Tuning a nanobody against BolA

The starting design is a 126-residue nanobody that lies across a helical stretch and a neighbouring strand of the cell division protein BolA from Alteromonadaceae. Every structure and outcome here is a computed prediction, with no experimental check behind it.

The target sequence: MNLDEIKSLLAEAIEHEELTVEHEDNYYLAITIVSPLFEGLRSVKRQQMVYQPLNAMIADGTIHAVKIKAFTAEEWRMHKKLNF

The starting nanobody: QVQLVESGGGLVQAGGSLRLSCAASGNIFSIRTMGWYRQTPGSQRELVATILDISSSGAGNTNYVDSVKGRFTISGDNAKNTVYLQMSSLKPEDTAVYYCNLANMNPRTGPIYFYWGQGTQVTVSS

The two are predicted to dock like this:
Amino acid sequence: MNLDEIKSLLAEAIEHEELTVEHEDNYYLAITIVSPLFEGLRSVKRQQMVYQPLNAMIADGTIHAVKIKAFTAEEWRMHKKLNF
Amino acid sequence: QVQLVESGGGLVQAGGSLRLSCAASGNIFSIRTMGWYRQTPGSQRELVATILDISSSGAGNTNYVDSVKGRFTISGDNAKNTVYLQMSSLKPEDTAVYYCNLANMNPRTGPIYFYWGQGTQVTVSS
């Protein structure tokens, strides 16, 4: 799994203020992304927007599960206060 | 474990119609996204249509690639965990293997699991 390739695909597809891509337990791809595009959108829509650019890797079995944390800038600011 | 079974593919003349079905079974969460992708040999799978959370019927829950807008319609039957693709005005360039996809979404904890059907061939002759 090439995390840099995944990060590049997401960065090109989605305007963002923050983007983190990590392996979690060799089983899950973990993505944290902060974007103004998420304003007013329900969690399911945000998650769909984030994983859709990865569909080729999902289709070939490279990615079989993903955790997505999708924030607006205000939500991210609040998240950081509660977690440092 | 989720299984997806596609049906409804086949050979059809240009201008004709087909209706694809995809039935999902297994451990399906109450929130999921389903869709149709297609692939020709030597190419990546291309998104055709998605329906966001098939329990919703509102506008904005469906999305289509531009080349099929106005010709294809995606719909869902939540009671049957089934998604359909009604294909009309078919063109030879619609020839492909069509794959059903399900994203099984846990609303609280985050992991999304992805499942694919084995595909159904659609062949459009001129």
């Amino acid at each position: 799994m090439n995390l840099d390739e995944i990060k590049s695909l997401l960065a090109e597809a989605i305007e963002h203020e923050e983007l983190t891509v990590e392996h979690e337990d060799n089983y899950y791809l973990a993505i944290t992304i902060v974007s103004p595009l998420f304003e007013g959108l329900r969690s399911v829509k945000r998650q769909q927007m984030v994983y859709q650019p990865l569909n080729a890797m999902i289709a070939d079995g490279t990615i079989h599960a993903v955790k997505i944390k999708a924030f607006t800038a205000e939500e991210w600011r609040m998240h950081k206060k509660l977690n440092f | 474990q989720v299984q997806l079974v596609e049906s409804g593919g086949g050979l059809v003349q240009a201008g004709g119609s087909l209706r694809l079905s995809c039935a999902a079974s297994g451990n399906i969460f109450s929130i999921r996204t389903m869709g149709w992708y297609r692939q020709t040999p030597g190419s990546q799978r291309e998104l055709v249509a998605t329906i966001l959370d098939i329990s919703s019927s509102g506008a904005g829950n469906t999305n289509y690639v531009d080349s099929v807008k106005g010709r294809f319609t995606i719909s869902g039957d939540n009671a049957k965990n089934t998604v359909y693709l009604q294909m009309s005005s078919l063109k030879p360039e619609d020839t492909a293997v069509y794959y059903c996809n399900l994203a099984n979404m846990n609303p609280r904890t985050g992991p999304i699991y992805f499942y694919w059907g084995q595909g159904t061939q659609v062949t459009v002759s001129s």

Residues are numbered sequentially along each chain, not by an antibody scheme, and all mutations are in the binder. In CDR3, Ile112 makes a backbone hydrogen bond with BolA's Val66, while its side chain rests against the target's Gln47, Tyr51 and Val66. The binder's Phe114 nestles among BolA's Tyr51, Ile58 and Val66. Its Ile31, Leu52 and Met105 gather around the target's Val44, and its framework covers BolA's Asn55, Ala56, Ile58 and Ala59. This design is the current lead until a variant beats it.

Trial 1 is L52T/I112S, and here's the deal: it is predicted to bind far worse. In CDR2, Leu52 reaches BolA's Val44, Lys45 and Gln48, whereas threonine reaches only Val44. Ser112 keeps the backbone bond to the target's Val66 but gives up isoleucine's packing. Both side chains become smaller and more polar, so lost contact surface is a likely cause, though the blame cannot be divided.

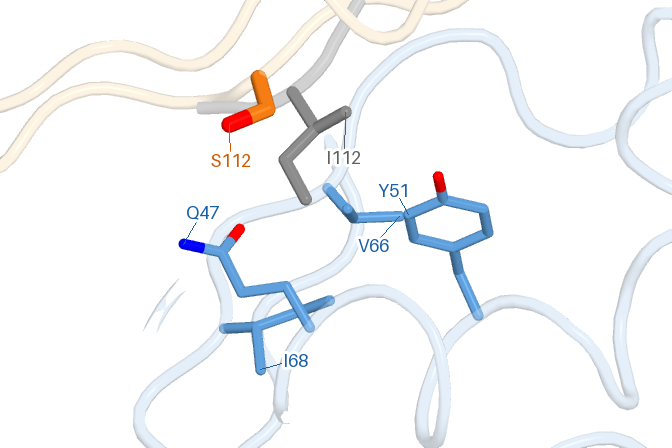
I112S beside BolA's Gln47, Tyr51 and Val66, with the old side chain gray, the new one orange and the target's residues blue. Here and below, any dashes link polar atoms that lie close in one sampled model; the discussion ignores those that don't recur across predictions.

Trial 2, L52F/F114V, is predicted to reduce affinity. Phe52 keeps only BolA's Gln48, losing Val44 and Lys45. Val114 still meets the target's Tyr51 and Ile58 and gains packing and a backbone bond with His64, but lets go of Val66. Moving a ring from one site to another may leave both less well fitted.

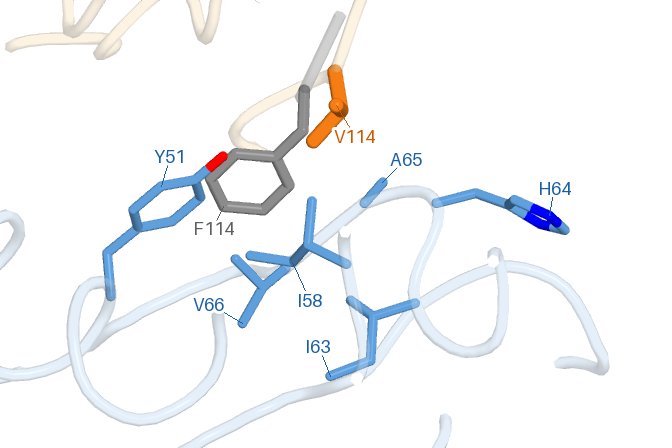
F114V among BolA's Tyr51, Ile58, His64 and Val66.

Following Y113F/F114I in trial 3, BolA is expected to be bound less well than by the current lead. Phe113 adds the target's Tyr28 to the existing Ala65 contact. Ile114 picks up BolA's Ile63 and His64, including the backbone bond, but loses Val66, and the binder's Leu52 slips off Val44. The new contacts apparently do not make up for the old.

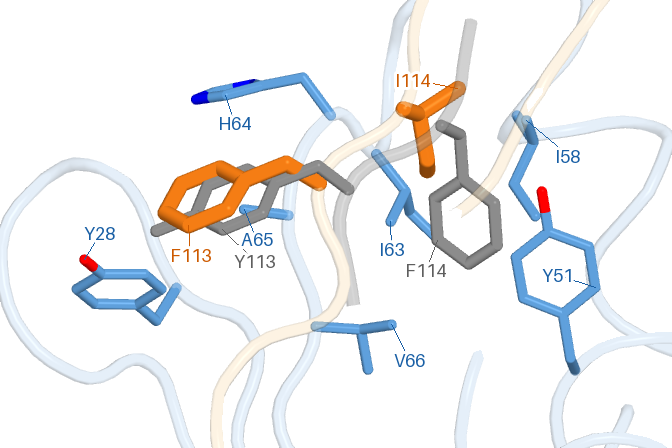
Y113F/F114I with BolA's Tyr28, Tyr51, Ile58, His64 and Ala65.

The predicted binding call for trial 4, T33E/F114L, is a large loss. Thr33, in CDR1, only skims BolA's Val44, Gln48 and Tyr51. The variant cannot be placed reliably, so there are no new contacts to read. A charge beside that partly nonpolar patch could be costly, as could losing the ring at 114.

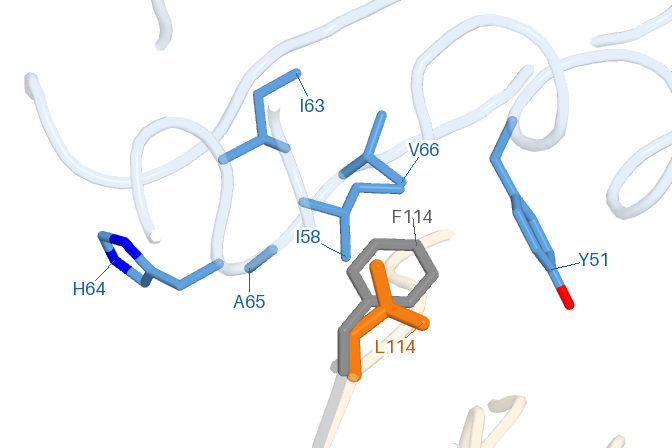
F114L laid onto the earlier design's pose, near BolA's Tyr51, Ile58 and Val66.

Trial 5 brings I31F/F114S, and the modelled story is much weaker binding. Again the complex has no trustworthy arrangement. Serine cannot cover the nonpolar surface that Phe114 does, and a phenylalanine may be awkward where Ile31 meets BolA's Val44, but both explanations are conjecture.

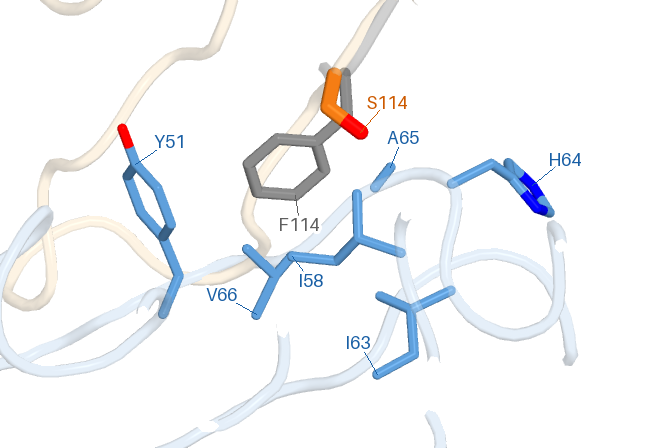
F114S laid onto the earlier design's pose, near BolA's Tyr51, Ile58 and Val66.

Trial 6, G110H/I112L, comes out as affinity-reducing in the prediction. Gly110 brushes BolA's Gln47, Val66 and Lys67, while histidine brushes only Val66. Leu112 retains the backbone bond and the target's Gln47 and Tyr51, but no longer packs against Val66. The loop may miss glycine's flexibility, or leucine's different branching may suit this strand-side position poorly.

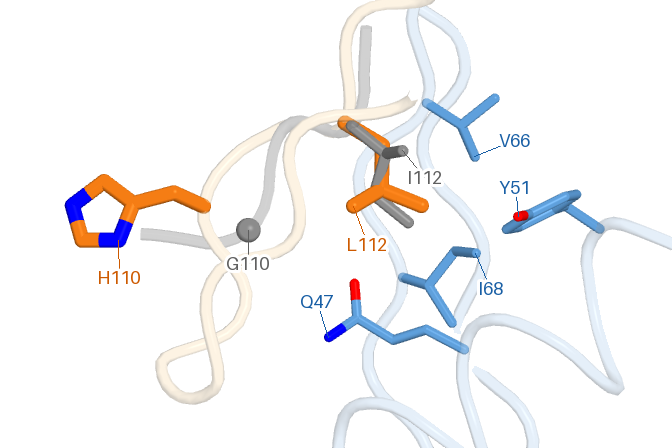
G110H/I112L near BolA's Gln47, Tyr51, Val66 and Ile68.

With T33V/G58N in trial 7, the target is predicted to be bound better, and this variant becomes the current lead. Val33 grazes BolA's Val44, Gln48 and Tyr51 just as threonine does, and the binder's position 58, in CDR2, has no lasting contact before or after. Swapping a hydroxyl for a methyl might suit the patch, but the contacts do not explain the gain or say which mutation supplies it.

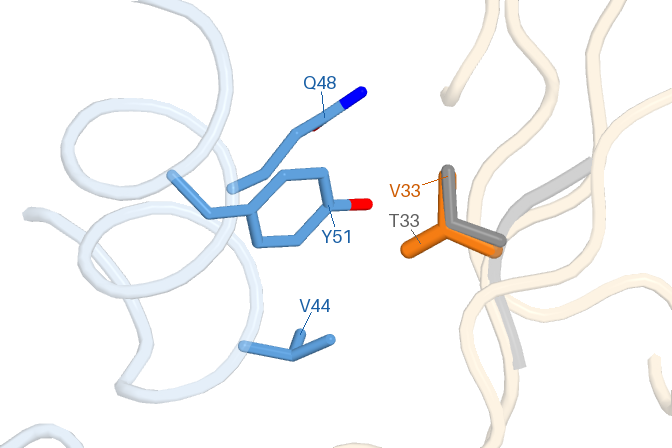
T33V facing BolA's Val44, Gln48 and Tyr51.

For P107L in trial 8, the computed call is essentially no change. Neither proline nor leucine at this CDR3 position holds a contact with BolA, so the new nonpolar side chain seems to have nothing to work on. The current lead keeps proline.

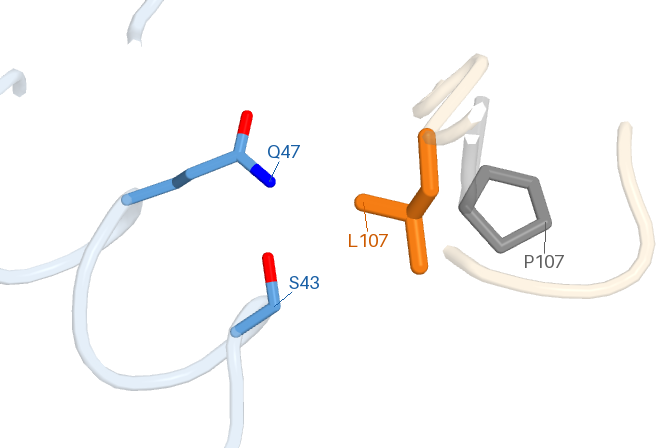
P107L with BolA's Ser43 and Gln47.

Trial 9 is I112T, and the upshot is about the same predicted binding. Threonine gives up isoleucine's packing against BolA's Gln47, Tyr51 and Val66, but hydrogen-bonds to Gln47 and preserves the backbone bond to Val66. The polar bond plausibly compensates, and threonine shares isoleucine's strand-friendly branching at the beta carbon, which serine and leucine lack. Isoleucine stays.

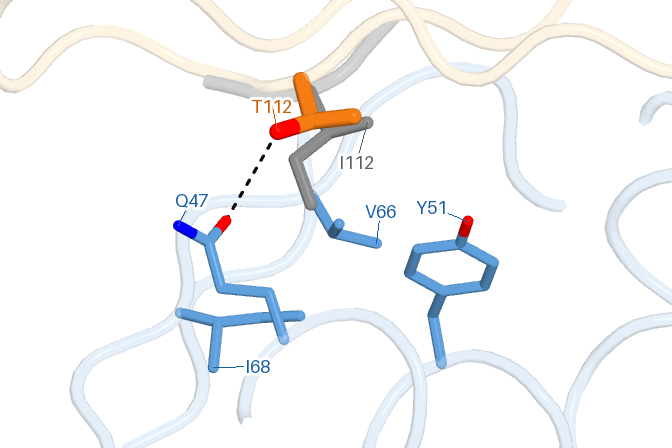
I112T beside BolA's Gln47, Tyr51 and Val66.

Trial 10, P111I, is predicted to enhance affinity and joins the current lead. Pro111 rests against BolA's Tyr28, and isoleucine keeps that contact while reaching Lys67. Nearby, the binder's Thr109 gains a backbone hydrogen bond to Lys67. Isoleucine favors extended backbones and can lie against the nonpolar stem of a lysine, so it probably helps CDR3 settle along the target's strand.

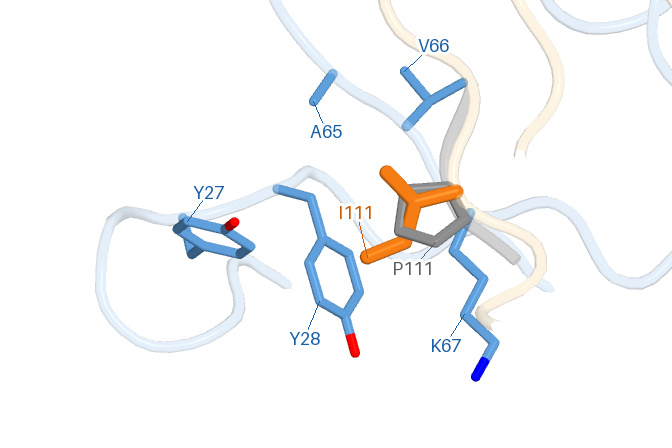
P111I with BolA's Tyr28 and Lys67.

After S30P/Y113L in trial 11, BolA is expected to be bound better than by the current lead, and both mutations are carried forward. Position 30, in CDR1, has no persistent contact either way, and Leu113 sits against the target's Ala65 as tyrosine does. In the framework, a hydrogen bond to BolA's Asn55 passes from Tyr37 to the backbone of Arg45. Proline might stiffen CDR1, but the contacts offer no clear explanation.

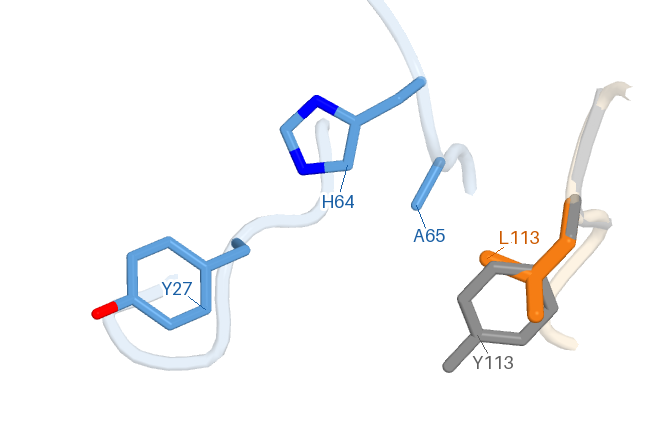
Y113L near BolA's Tyr27, His64 and Ala65.

The predicted call on trial 12, M105D, is a loss. Met105 in CDR3 leans on BolA's Val44, whereas aspartate leaves it and only skims Gln47. The binder's Val33, which packs against the target's Gln48 in the current lead, also loses its hold. A short, charged side chain is presumably a poor partner for a nonpolar valine.

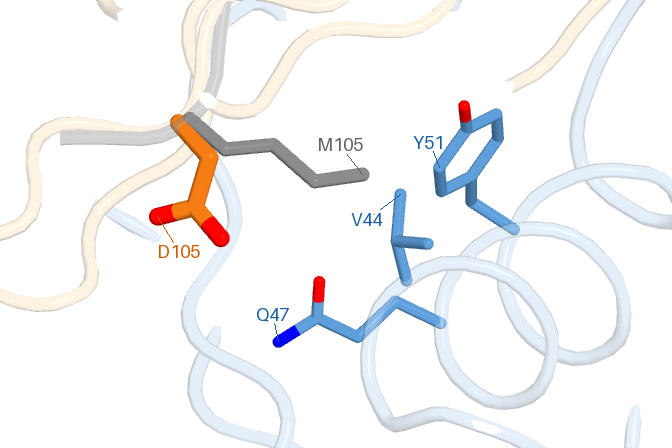
M105D near BolA's Val44, Gln47 and Tyr51.

Here's how T109L/F114T fares in trial 13: it is predicted to bind far worse. Leu109 loses the backbone bond to BolA's Lys67. In the current lead, Phe114 contacts the target's Tyr51, Ile58, His64 and Val66 and has a backbone bond to His64. Threonine keeps that bond and hydrogen-bonds to Tyr51, but loses its packing against Tyr51 and Val66. A bond from the binder's Thr50 to BolA's Gln48 disappears too. The new polar contact seems a poor exchange for all this.

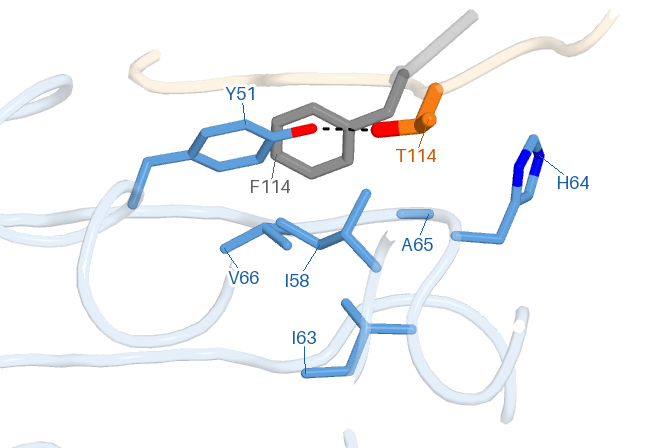
F114T among BolA's Tyr51, Ile58, His64 and Val66.

Trial 14, F114S alone, is predicted to reduce affinity sharply. Serine merely grazes BolA's Ile58, and the backbone bond to His64 is gone. The nanobody shifts, with its Val33 leaving the target's Gln48 and its Tyr37 and Arg45 leaving Asn55. Because nothing else is mutated, this is good evidence that Phe114 anchors the modelled pose, probably by covering the nonpolar patch between helix and strand.

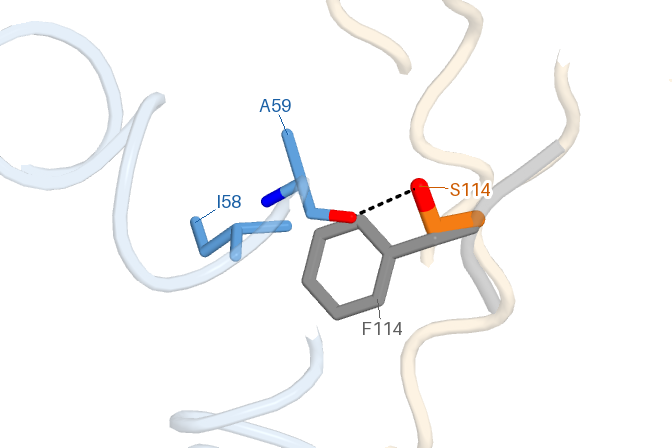
F114S with the old binder laid onto the new pose, beside BolA's Ile58 and Ala59.

Following T50N/G110P in trial 15, the target is expected to be bound far less well. In CDR2, Asn50 loses threonine's hydrogen bond to BolA's Gln48. Pro110 gains packing against the target's Lys67 and Ile68 and a backbone bond to Ile68, but the binder's Thr109 loses its bond to Lys67. The broken bonds, or strain from proline, may outweigh the closer contact.

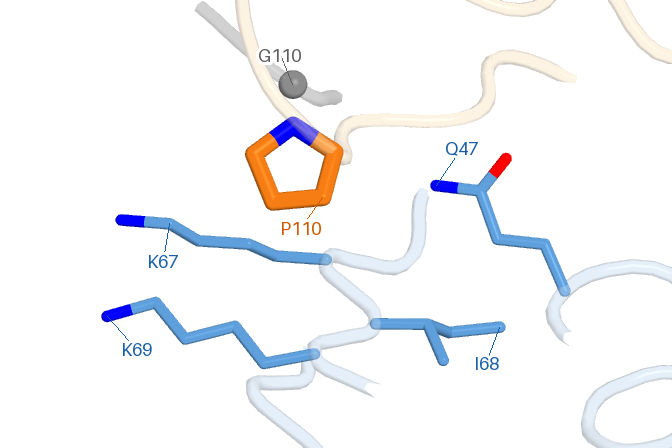
G110P beside BolA's Gln47, Lys67 and Ile68.

The computed call for trial 16, T109D/F114V, is a large loss. Asp109 drops the backbone bond to BolA's Lys67 and hardly meets it, despite their opposite charges. Val114 holds on to the target's His64 but loses Tyr51, Ile58 and Val66, and the framework's grip on Asn55 goes as well. This fits a need for a large ring at 114, although Asp109 may contribute.

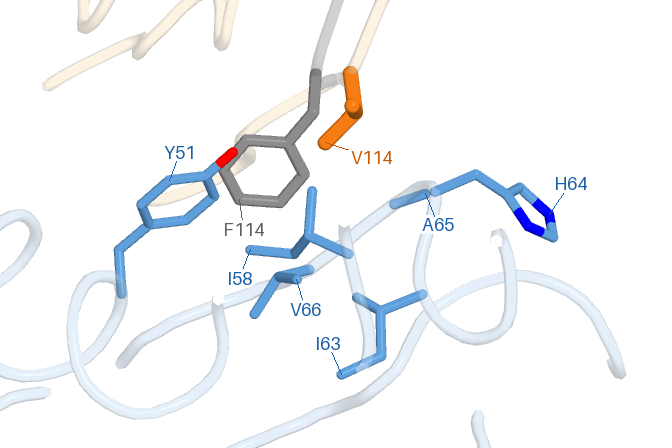
F114V among BolA's Tyr51, Ile58, His64 and Val66.

Trial 17 is R32K, and the deal is about the same predicted binding. Arg32 in CDR1 has no regular contact with the target. Lysine brushes BolA's Val44, and the binder's Leu52 regains Gln48. Exchanging one positive side chain for another at the rim seems to matter little, and arginine stays.

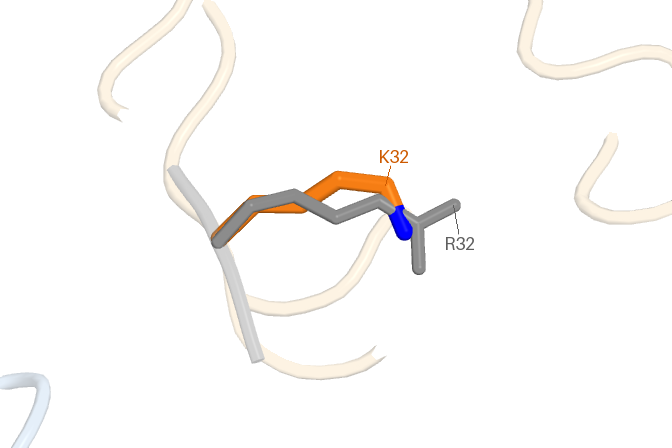
R32K, with no target residue close enough to be drawn.

The best design overall is the one from trial 11, carrying S30P/T33V/G58N/P111I/Y113L. It is predicted to bind far better than the start, with a confidently modelled interface.

Its sequence: QVQLVESGGGLVQAGGSLRLSCAASGNIFPIRVMGWYRQTPGSQRELVATILDISSSNAGNTNYVDSVKGRFTISGDNAKNTVYLQMSSLKPEDTAVYYCNLANMNPRTGIILFYWGQGTQVTVSS

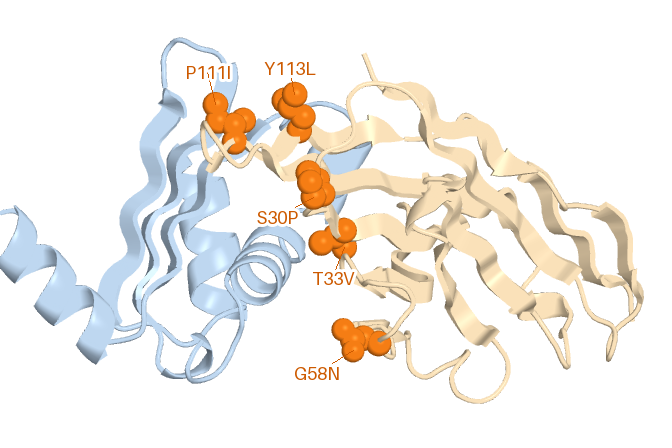
The whole final complex, with BolA pale blue, the nanobody pale orange and side chains that differ from the start as orange spheres.

The predictions favor, above all, a large aromatic side chain at binder position 114, set against BolA's Tyr51, Ile58, His64 and Val66. Every variant that replaces Phe114 fares worse, though only serine is tried alone. They also favor a CDR3 that follows the target's strand, with backbone bonds from binder positions 109, 112 and 114 to Lys67, Val66 and His64. Isoleucine beats proline at 111, isoleucine or threonine serves at 112, and leucine is enough at 113.

On the helical side, the favored design has nonpolar Ile31, Leu52 and Met105 around BolA's Val44, and Val33 and a hydrogen-bonding Thr50 at its Gln48. The framework's Tyr37, Gln44, Arg45 and Trp116 cover the target's Asn55, Ala56, Ile58 and Ala59. The clearest things to avoid are a small polar residue at 114 and aspartate at 105. Replacing Thr50, Leu52, Thr109 or Gly110 also looks risky, though that evidence comes only from paired mutations.